# Reshaping a minibinder against an Aequorivita lipocalin-like domain

Our target was a lipocalin-like domain-containing protein from Aequorivita, possibly a single domain of it. Its site combined strands, short helices and loops, with many acidic side chains and a glycine-rich stretch.

Target sequence: MRDILIATNWKVASYIDSGVDETGDYNGYTVDFKVNDQVTATNGSNTNNGSWLVNGSGNELTLNFTGVPFNEFNDDWDIVSVLPTRIELRDVSGGGGGTDILIFEKI

The starting binder was helical and 92 residues long: LREYLTEEELRDLLEFFRGRRTRRAIAAYRLFKRRVLRRMDQRDRKALRRRAREFLRENPDDFEAFLEFLADFFEEYNRRNGIRNMEEFLNQ

Predicted complex (target, then binder):
């Protein structure tokens, strides 16, 4: 998982918040997961910095960004699928009748 | 909260938290997100959704009680995060 994330830059292909498609707020951003557990997301004008952690079992990705709009991704995400070109994350742990979806695709 | 959304928008927001996903309910949630929640992360938003749905199951037609629930939620959130009041919260 780590090697795949580090190997390339990523874009937000989909972000669904409580059944509401918010993907457009992330258009133009390039997400870069770094070997030092730092992550950056930038569109050339705005840059969000954060940290990332894949747990020991390899089934969760924790994100912690300090800025808007990427702070919305701050969560412990369940890893649904991992490909060299596509990462699908899902969060069903919160309760309250909704599943949140976050998909990164290789640039 | 009446300062930031109209009564009609707040009633539509109630329906969103009840679980309804009509065009109006979605629009109300997106407006609420933009005006009120914008600095709140996903974990806290999920907690709000869970507690609101539970509250509305127990208080299904009490709009004023729903507004009091929201006020109490943000009061507790602001206190936990060292935020003095709603005005300070919104200016972050």
């Amino acid at each position: 998982m780590r090697d795949i994330l580090i190997a390339t830059n990523w874009k937000v292909a989909s972000y669904i918040d409580s059944g509401v498609d918010e993907t457009g707020d992330y258009n133009g951003y390039t997400v870069d997961f770094k070997v030092n557990d730092q992550v950056t997301a930038t569109n050339g004008s705005n840059t969000n910095n954060g940290s990332w952690l894949v747990n020991g079992s390899g089934n969760e990705l924790t994100l912690n960004f300090t800025g808007v709009p990427f702070n919305e991704f701050n969560d412990d995400w369940d890893i649904v699928s991992v490909l060299p070109t596509r990462i699908e994350l899902r969060d069903v742990s919160g309760g309250g009748g909704g599943t949140d979806i976050l998909i990164f695709e290789k640039i | 909260l009446r300062e930031y959304l109209t009564e009609e928008e707040l009633r539509d927001l109630l329906e969103f938290f009840r679980g309804r996903r009509t065009r109006r309910a979605i629009a109300a949630y997106r407006l609420f997100k933009r005006r009120v929640l914008r600095r709140m992360d996903q974990r806290d938003r999920k907690a709000l959704r869970r507690r609101a749905r539970e509250f509305l199951r127990e208080n299904p037609d009490d709009f004023e009680a729903f507004l009091e629930f929201l006020a109490d939620f943000f009061e507790e959130y602001n206190r936990r995060n060292g935020i003095r009041n709603m005005e300070e919260f919104l200016n972050q």

Every structure and outcome here was computed, and none was checked by experiment. Each design was built from, and compared with, the best so far, which we'll call the working design.

## Design 1

We began with I26R, K33L, K46R and A71Q, a set computed to be unfavorable. No reliable pose emerged. In helix 2, the binder's Lys33 had paired with the target's Asp17, Glu22 and Glu72, which leucine cannot do. Lost charge pairing was one plausible cause, as was replacing the binder's Ile26 against target Val20.

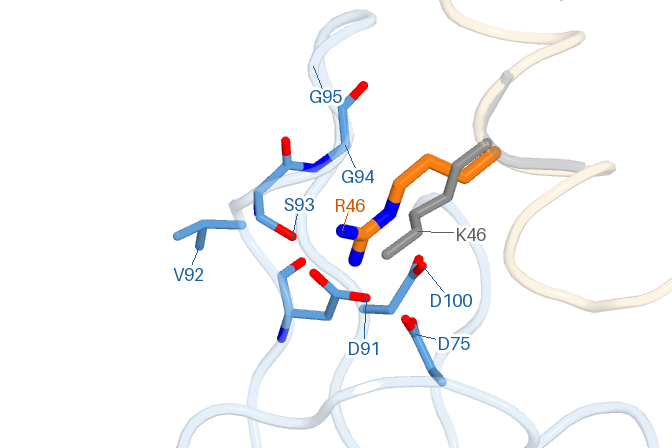
K46R near target Asp75 and Asp91, laid onto the earlier pose, with the old side chain gray, the new one orange and target residues blue. The close-ups each come from a single predicted structure, whose polar contacts are dashed; a bond that most other predictions lack is treated as absent in the text.

## Design 2

Y29T, R45L, R49A and R53K were together computed to be unfavorable, and the binder's placement became uncertain. In helix 3, its Arg45 had formed a salt bridge with target Glu72, and its Arg49 with Asp17 and Asp100. Stripping both charges probably suited this acidic surface poorly.

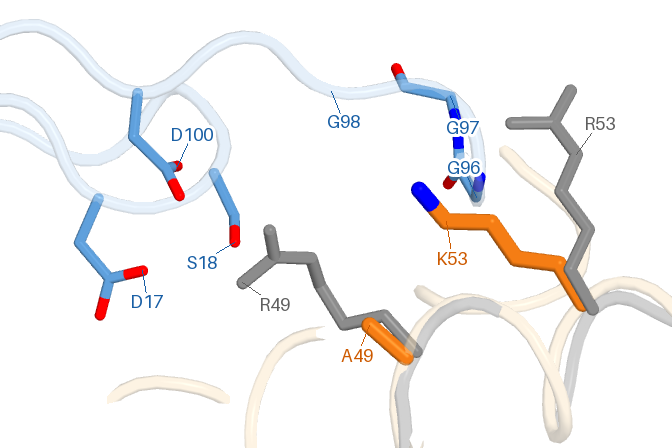
R49A and R53K, overlaid on the earlier pose, near target Asp17, Gly96 and Asp100.

## Design 3

Next came R30E, R39Y and R53T, computed to be unfavorable. The outgoing arginines had rested against the target's Val20, Val68 and Gly96, respectively. Glutamate may have been repelled by nearby target Glu22, but without a dependable pose that remained a guess.

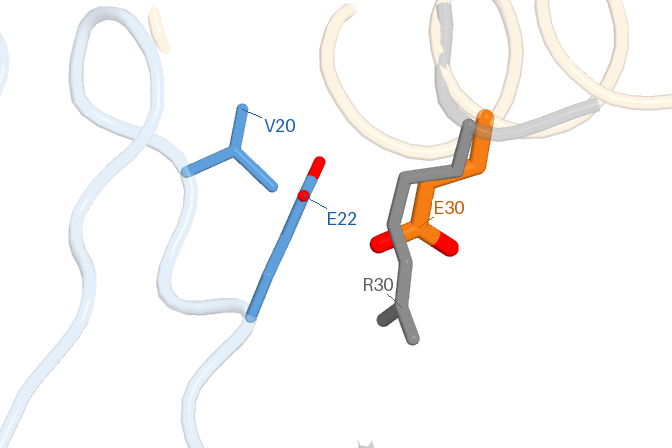
R30E beside target Val20 and Glu22.

## Design 4

With Y29R, R38H, D41T and Q42R, the result was computed to be roughly neutral. The binder's Arg29 paired with target Asp17 and Glu22. Its Arg42 kept the glutamine's hydrogen bond to target Tyr15 and added salt bridges to Asp17, Asp75, Asp91 and Asp100. Even so, the extra charge pairing brought no net gain, and we kept the starting binder.

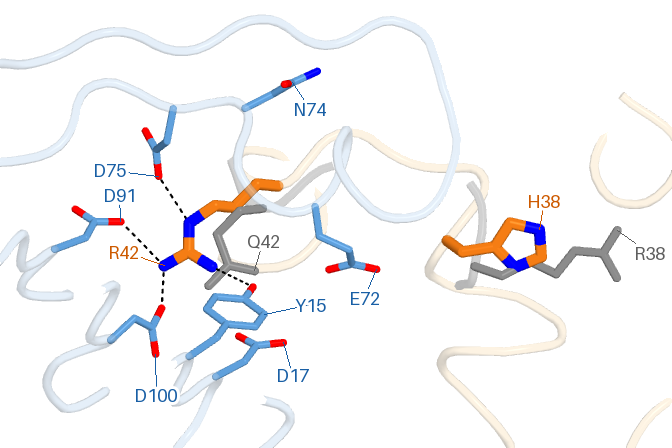
Q42R and R38H with target Tyr15, Glu72, Asp75 and Asp91.

## Design 5

The combination R21K, Y29F, K33M and K46R was computed to be unfavorable and yielded no trustworthy complex. Phenylalanine lacked the hydroxyl with which binder Tyr29 could hydrogen-bond to target Asp17, and methionine removed the charge at binder position 33. Either loss could have mattered.

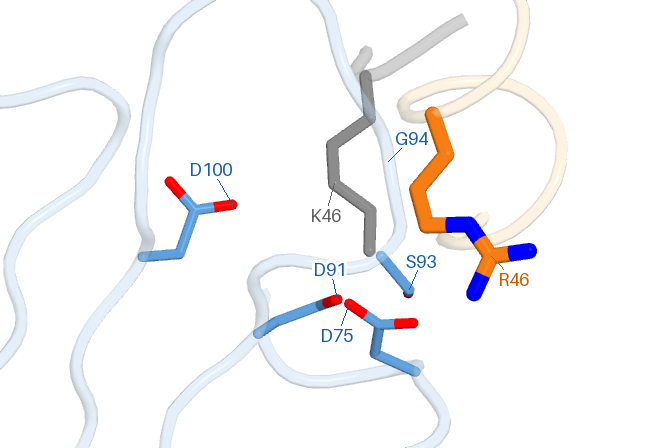
K46R, placed on the earlier pose, near target Asp75, Asp91 and Asp100.

## Design 6

K33R and R39Y, as a pair, were computed to be unfavorable. Arginine preserved the charge facing the target's acids, and tyrosine could in principle lie against target Val68. Yet no convincing pose appeared, and the old contacts did not explain why.

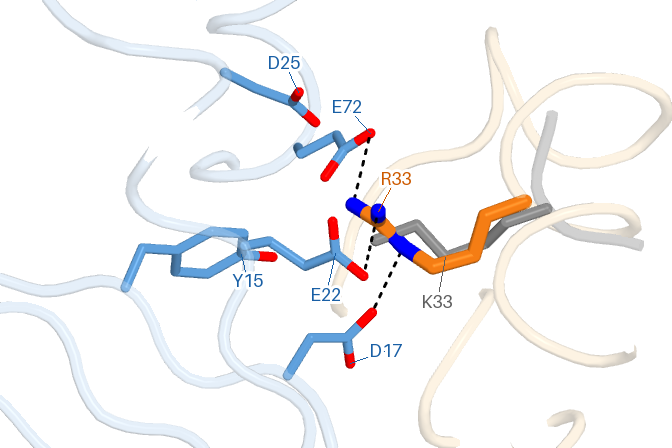
K33R among target Asp17, Glu22, Asp25 and Glu72.

## Design 7

Pairing R30E with K33R was computed to be unfavorable. The binding mode was unresolved, but the glutamate again put a negative charge near the target's Asp21 and Glu22, a possible source of repulsion.

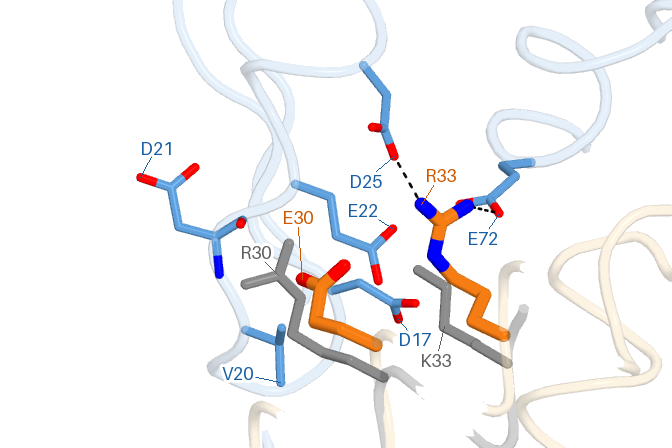
K33R and R30E near target Asp17, Val20, Asp21 and Glu22.

## Design 8

The changes K33E, Q42A and R43Y were computed to be unfavorable, leaving no clear docking arrangement. Reversing the charge of binder Lys33, amid target acids, was the obvious suspect. The binder also gave up the Gln42 side chain that hydrogen-bonded to target Tyr15 and Asp100, and the arginine lying against target Asp75.

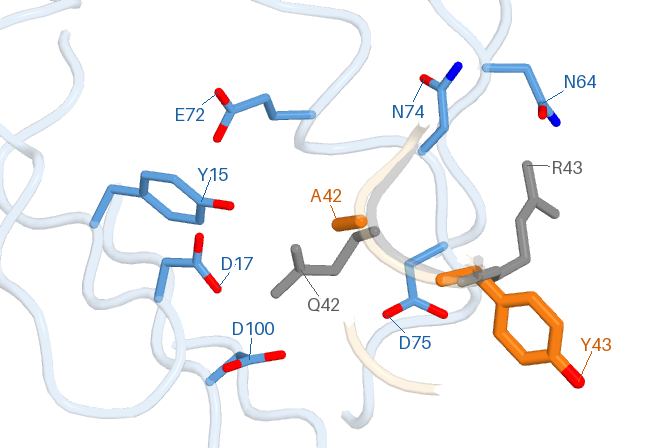
Q42A and R43Y, superimposed on the earlier pose, near target Tyr15, Asp75 and Asp100.

## Design 9

For R21H, Y29M and R43T, the outcome was computed to be unfavorable. The binder's Arg21 had hydrogen-bonded to the backbone of target Ser18, and its Tyr29 to Asp17. The replacements may have lacked the reach or polarity to do the same, though no firm pose showed this.

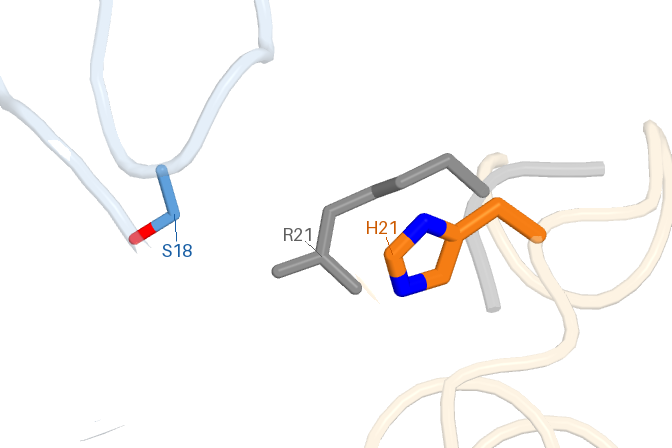
R21H, set on the earlier pose, beside target Ser18.

## Design 10

F16N, Y29S and R43K were computed to be unfavorable, with no credible pose. In helix 1, the binder's Phe16 had covered target Ser18 and Val20. Trading both it and Tyr29 for small polar residues probably left that loop less well covered.

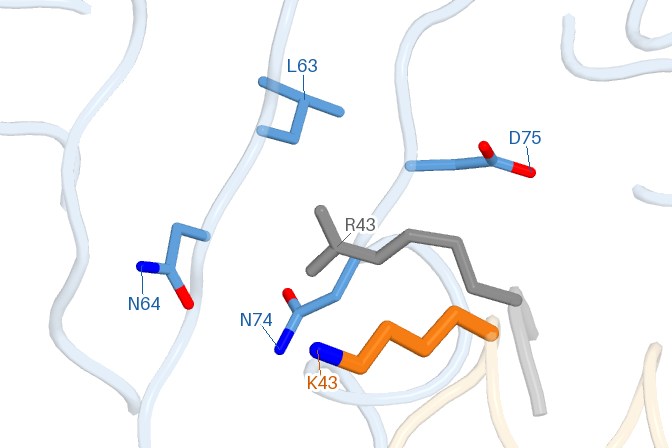
R43K near target Asn64, Asn74 and Asp75.

## Design 11

Combining R30E and R45K was computed to be unfavorable, and the complex was poorly defined. Lysine kept a positive charge for target Glu72, though with less reach. R30E had now appeared in three unfavorable designs, consistent with repulsion, but never alone.

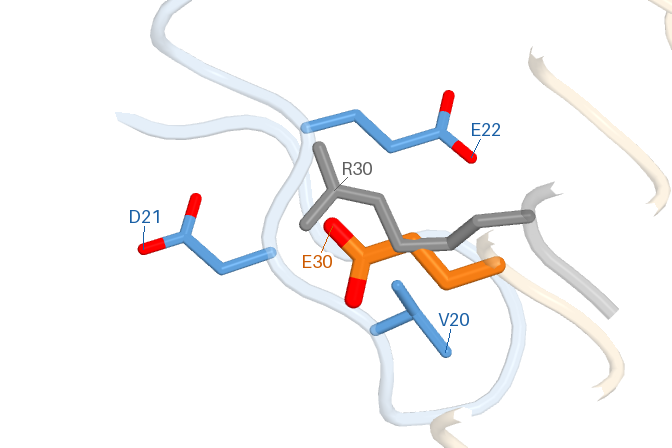
R30E next to target Val20, Asp21 and Glu22.

## Design 12

Here the changes were K33R, R39Y and Q42G, computed to be strongly favorable. This became the working design. The binder's Arg33 kept the lysine's salt bridges and reached target Asp25 as well. Its Tyr39 lay against target Val68 and used its backbone to hydrogen-bond to Asn71. Binder Gly42 and Arg43 made backbone-to-backbone hydrogen bonds with target Asn71 and Asn74, respectively.

Only Q42G separated this from design 6, so glycine made the difference in this background. Removing the side chain plausibly let the start of helix 3 settle against the target's backbone.

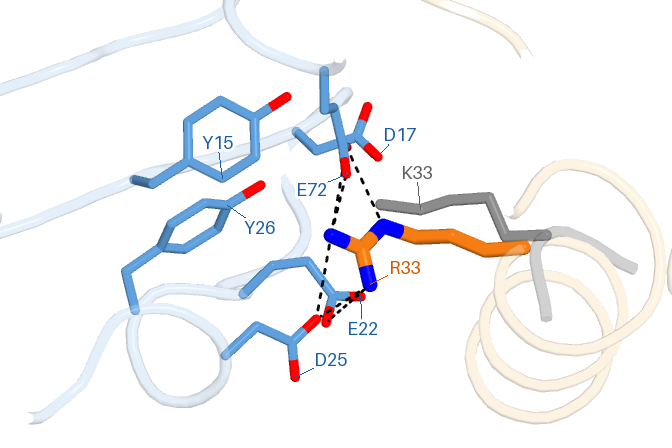
K33R with target Asp17, Glu22, Asp25 and Glu72.

## Design 13

Y29L, G42Y and R43K were computed to be strongly unfavorable, and the pose became unreliable. A bulky ring at binder position 42 may have blocked the close backbone approach. Also replaced were binder Tyr29 and Arg43, the latter of which had hydrogen-bonded to target Asn64 and paired with Asp76.

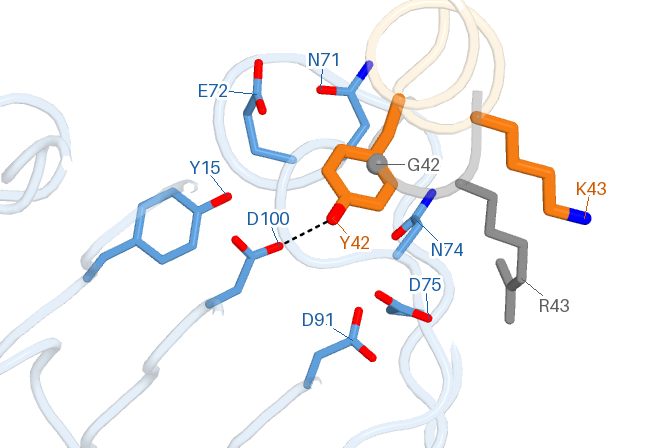
G42Y and R43K near target Asn71, Asn74 and Asp75.

## Design 14

Taken together, T6S, R33K, G42R and A71N were computed to be strongly unfavorable. Binder positions 6 and 71 made no steady contact, and Lys33 no longer reached target Asp25. The binder's Arg42 paired with target Asp75, Asp91 and Asp100, but lost glycine's backbone bond to Asn71. As in design 4, a well-connected arginine there did not guarantee a gain.

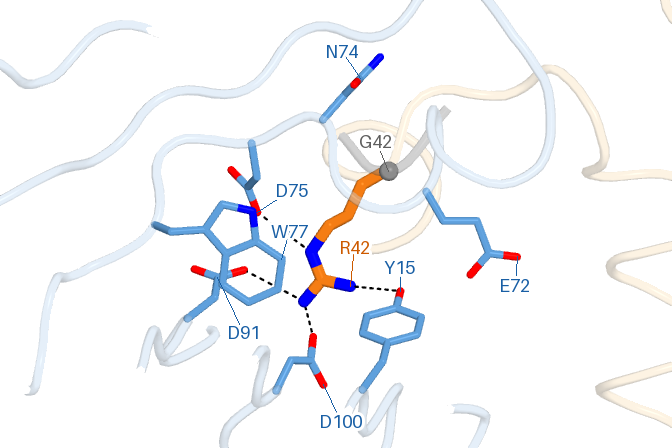
G42R among target Tyr15, Asp75, Trp77, Asp91 and Asp100.

## Design 15

We then came to F16L and D41P, computed to be unfavorable. The binder's Leu16 only grazed target Val20, where phenylalanine had covered Ser18 too. Its Pro41 largely lost contact with target Asn71 and Asn74, and its Arg43 lost the salt bridge to Asp76. Thinner packing or a stiffer loop could have been responsible.

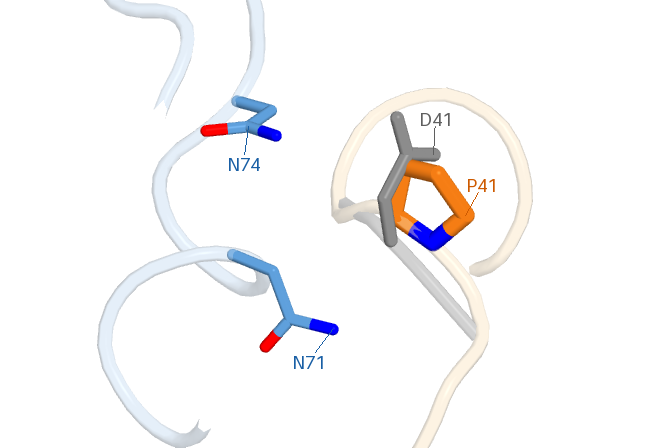
D41P beside target Asn71 and Asn74.

## Design 16

R30Q with D41G was computed to be favorable, and both were carried forward. The binder's Gln30 stayed against target Val20 and replaced a salt bridge to Glu22 with a hydrogen bond, so positive charge appeared dispensable there. Its Gly41 only brushed target Asn71. Contacts alone did not explain the gain, though a more flexible loop with one less acid may have helped.

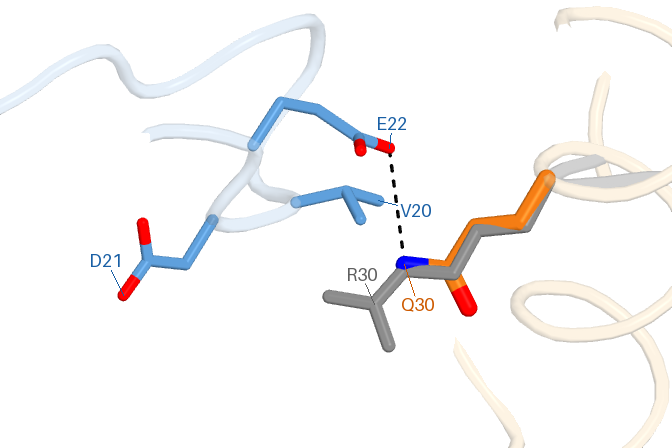
R30Q with target Val20, Asp21 and Glu22.

## Design 17

The set E8Q, L31I, R53T and A71D was computed to be favorable and was kept. Of these binder positions, only 53 steadily touched the target. Threonine stayed against target Gly96, while contact with Gly97 passed to binder Arg49. That small rearrangement offered no clear explanation.

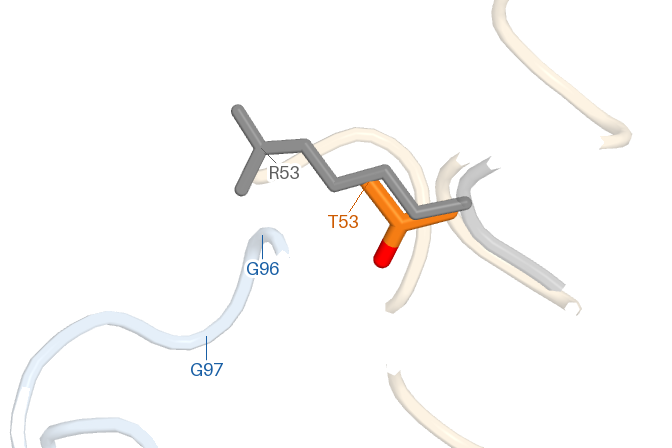
R53T against target Gly96 and Gly97.

## What the target wanted

Design 17 was the best overall, with a confidently modelled interface computed to be far more favorable than the start. It carried E8Q, R30Q, L31I, K33R, R39Y, D41G, Q42G, R53T and A71D.

Final sequence: LREYLTEQELRDLLEFFRGRRTRRAIAAYQIFRRRVLRYMGGRDRKALRRRATEFLRENPDDFEAFLEFLDDFFEEYNRRNGIRNMEEFLNQ

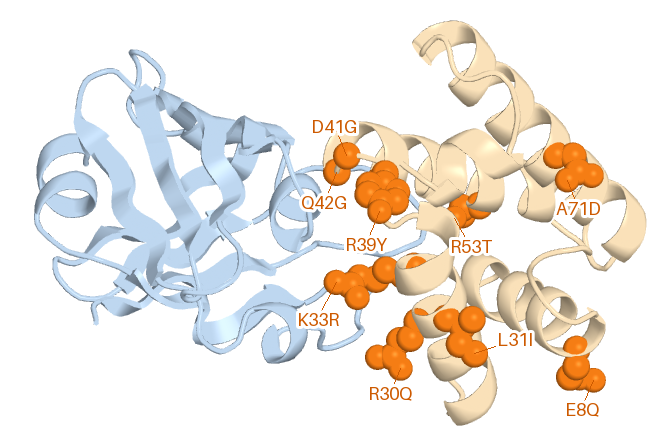
The final complex, with the target pale blue, the binder pale orange and side chains that differ from the start as orange spheres.

The predictions favored positive side chains facing the target's acids. The binder's Arg33 and Arg34 met the patch around target Glu22 and Asp25. Along helix 3, its Arg43, Arg45, Lys46 and Arg49 together engaged target Asp17, Glu72, Asp75, Asp76, Asp91 and Asp100.

Against the target loop from Asp17 to Glu22, they favored nonpolar cover from binder Phe16 and Ile26, with hydrogen bonds from Arg21, Tyr29 and Gln30. The binder's Arg38 and Tyr39 rested on target Val68.

The clearest preference was for glycine at binder position 42, alongside Arg33 and Tyr39, where the two backbones met. The predictions argued against bulk there, acids at binder positions 30 or 33, loss of charge at 33, and smaller residues at 16, although each of those was tried only together with other changes.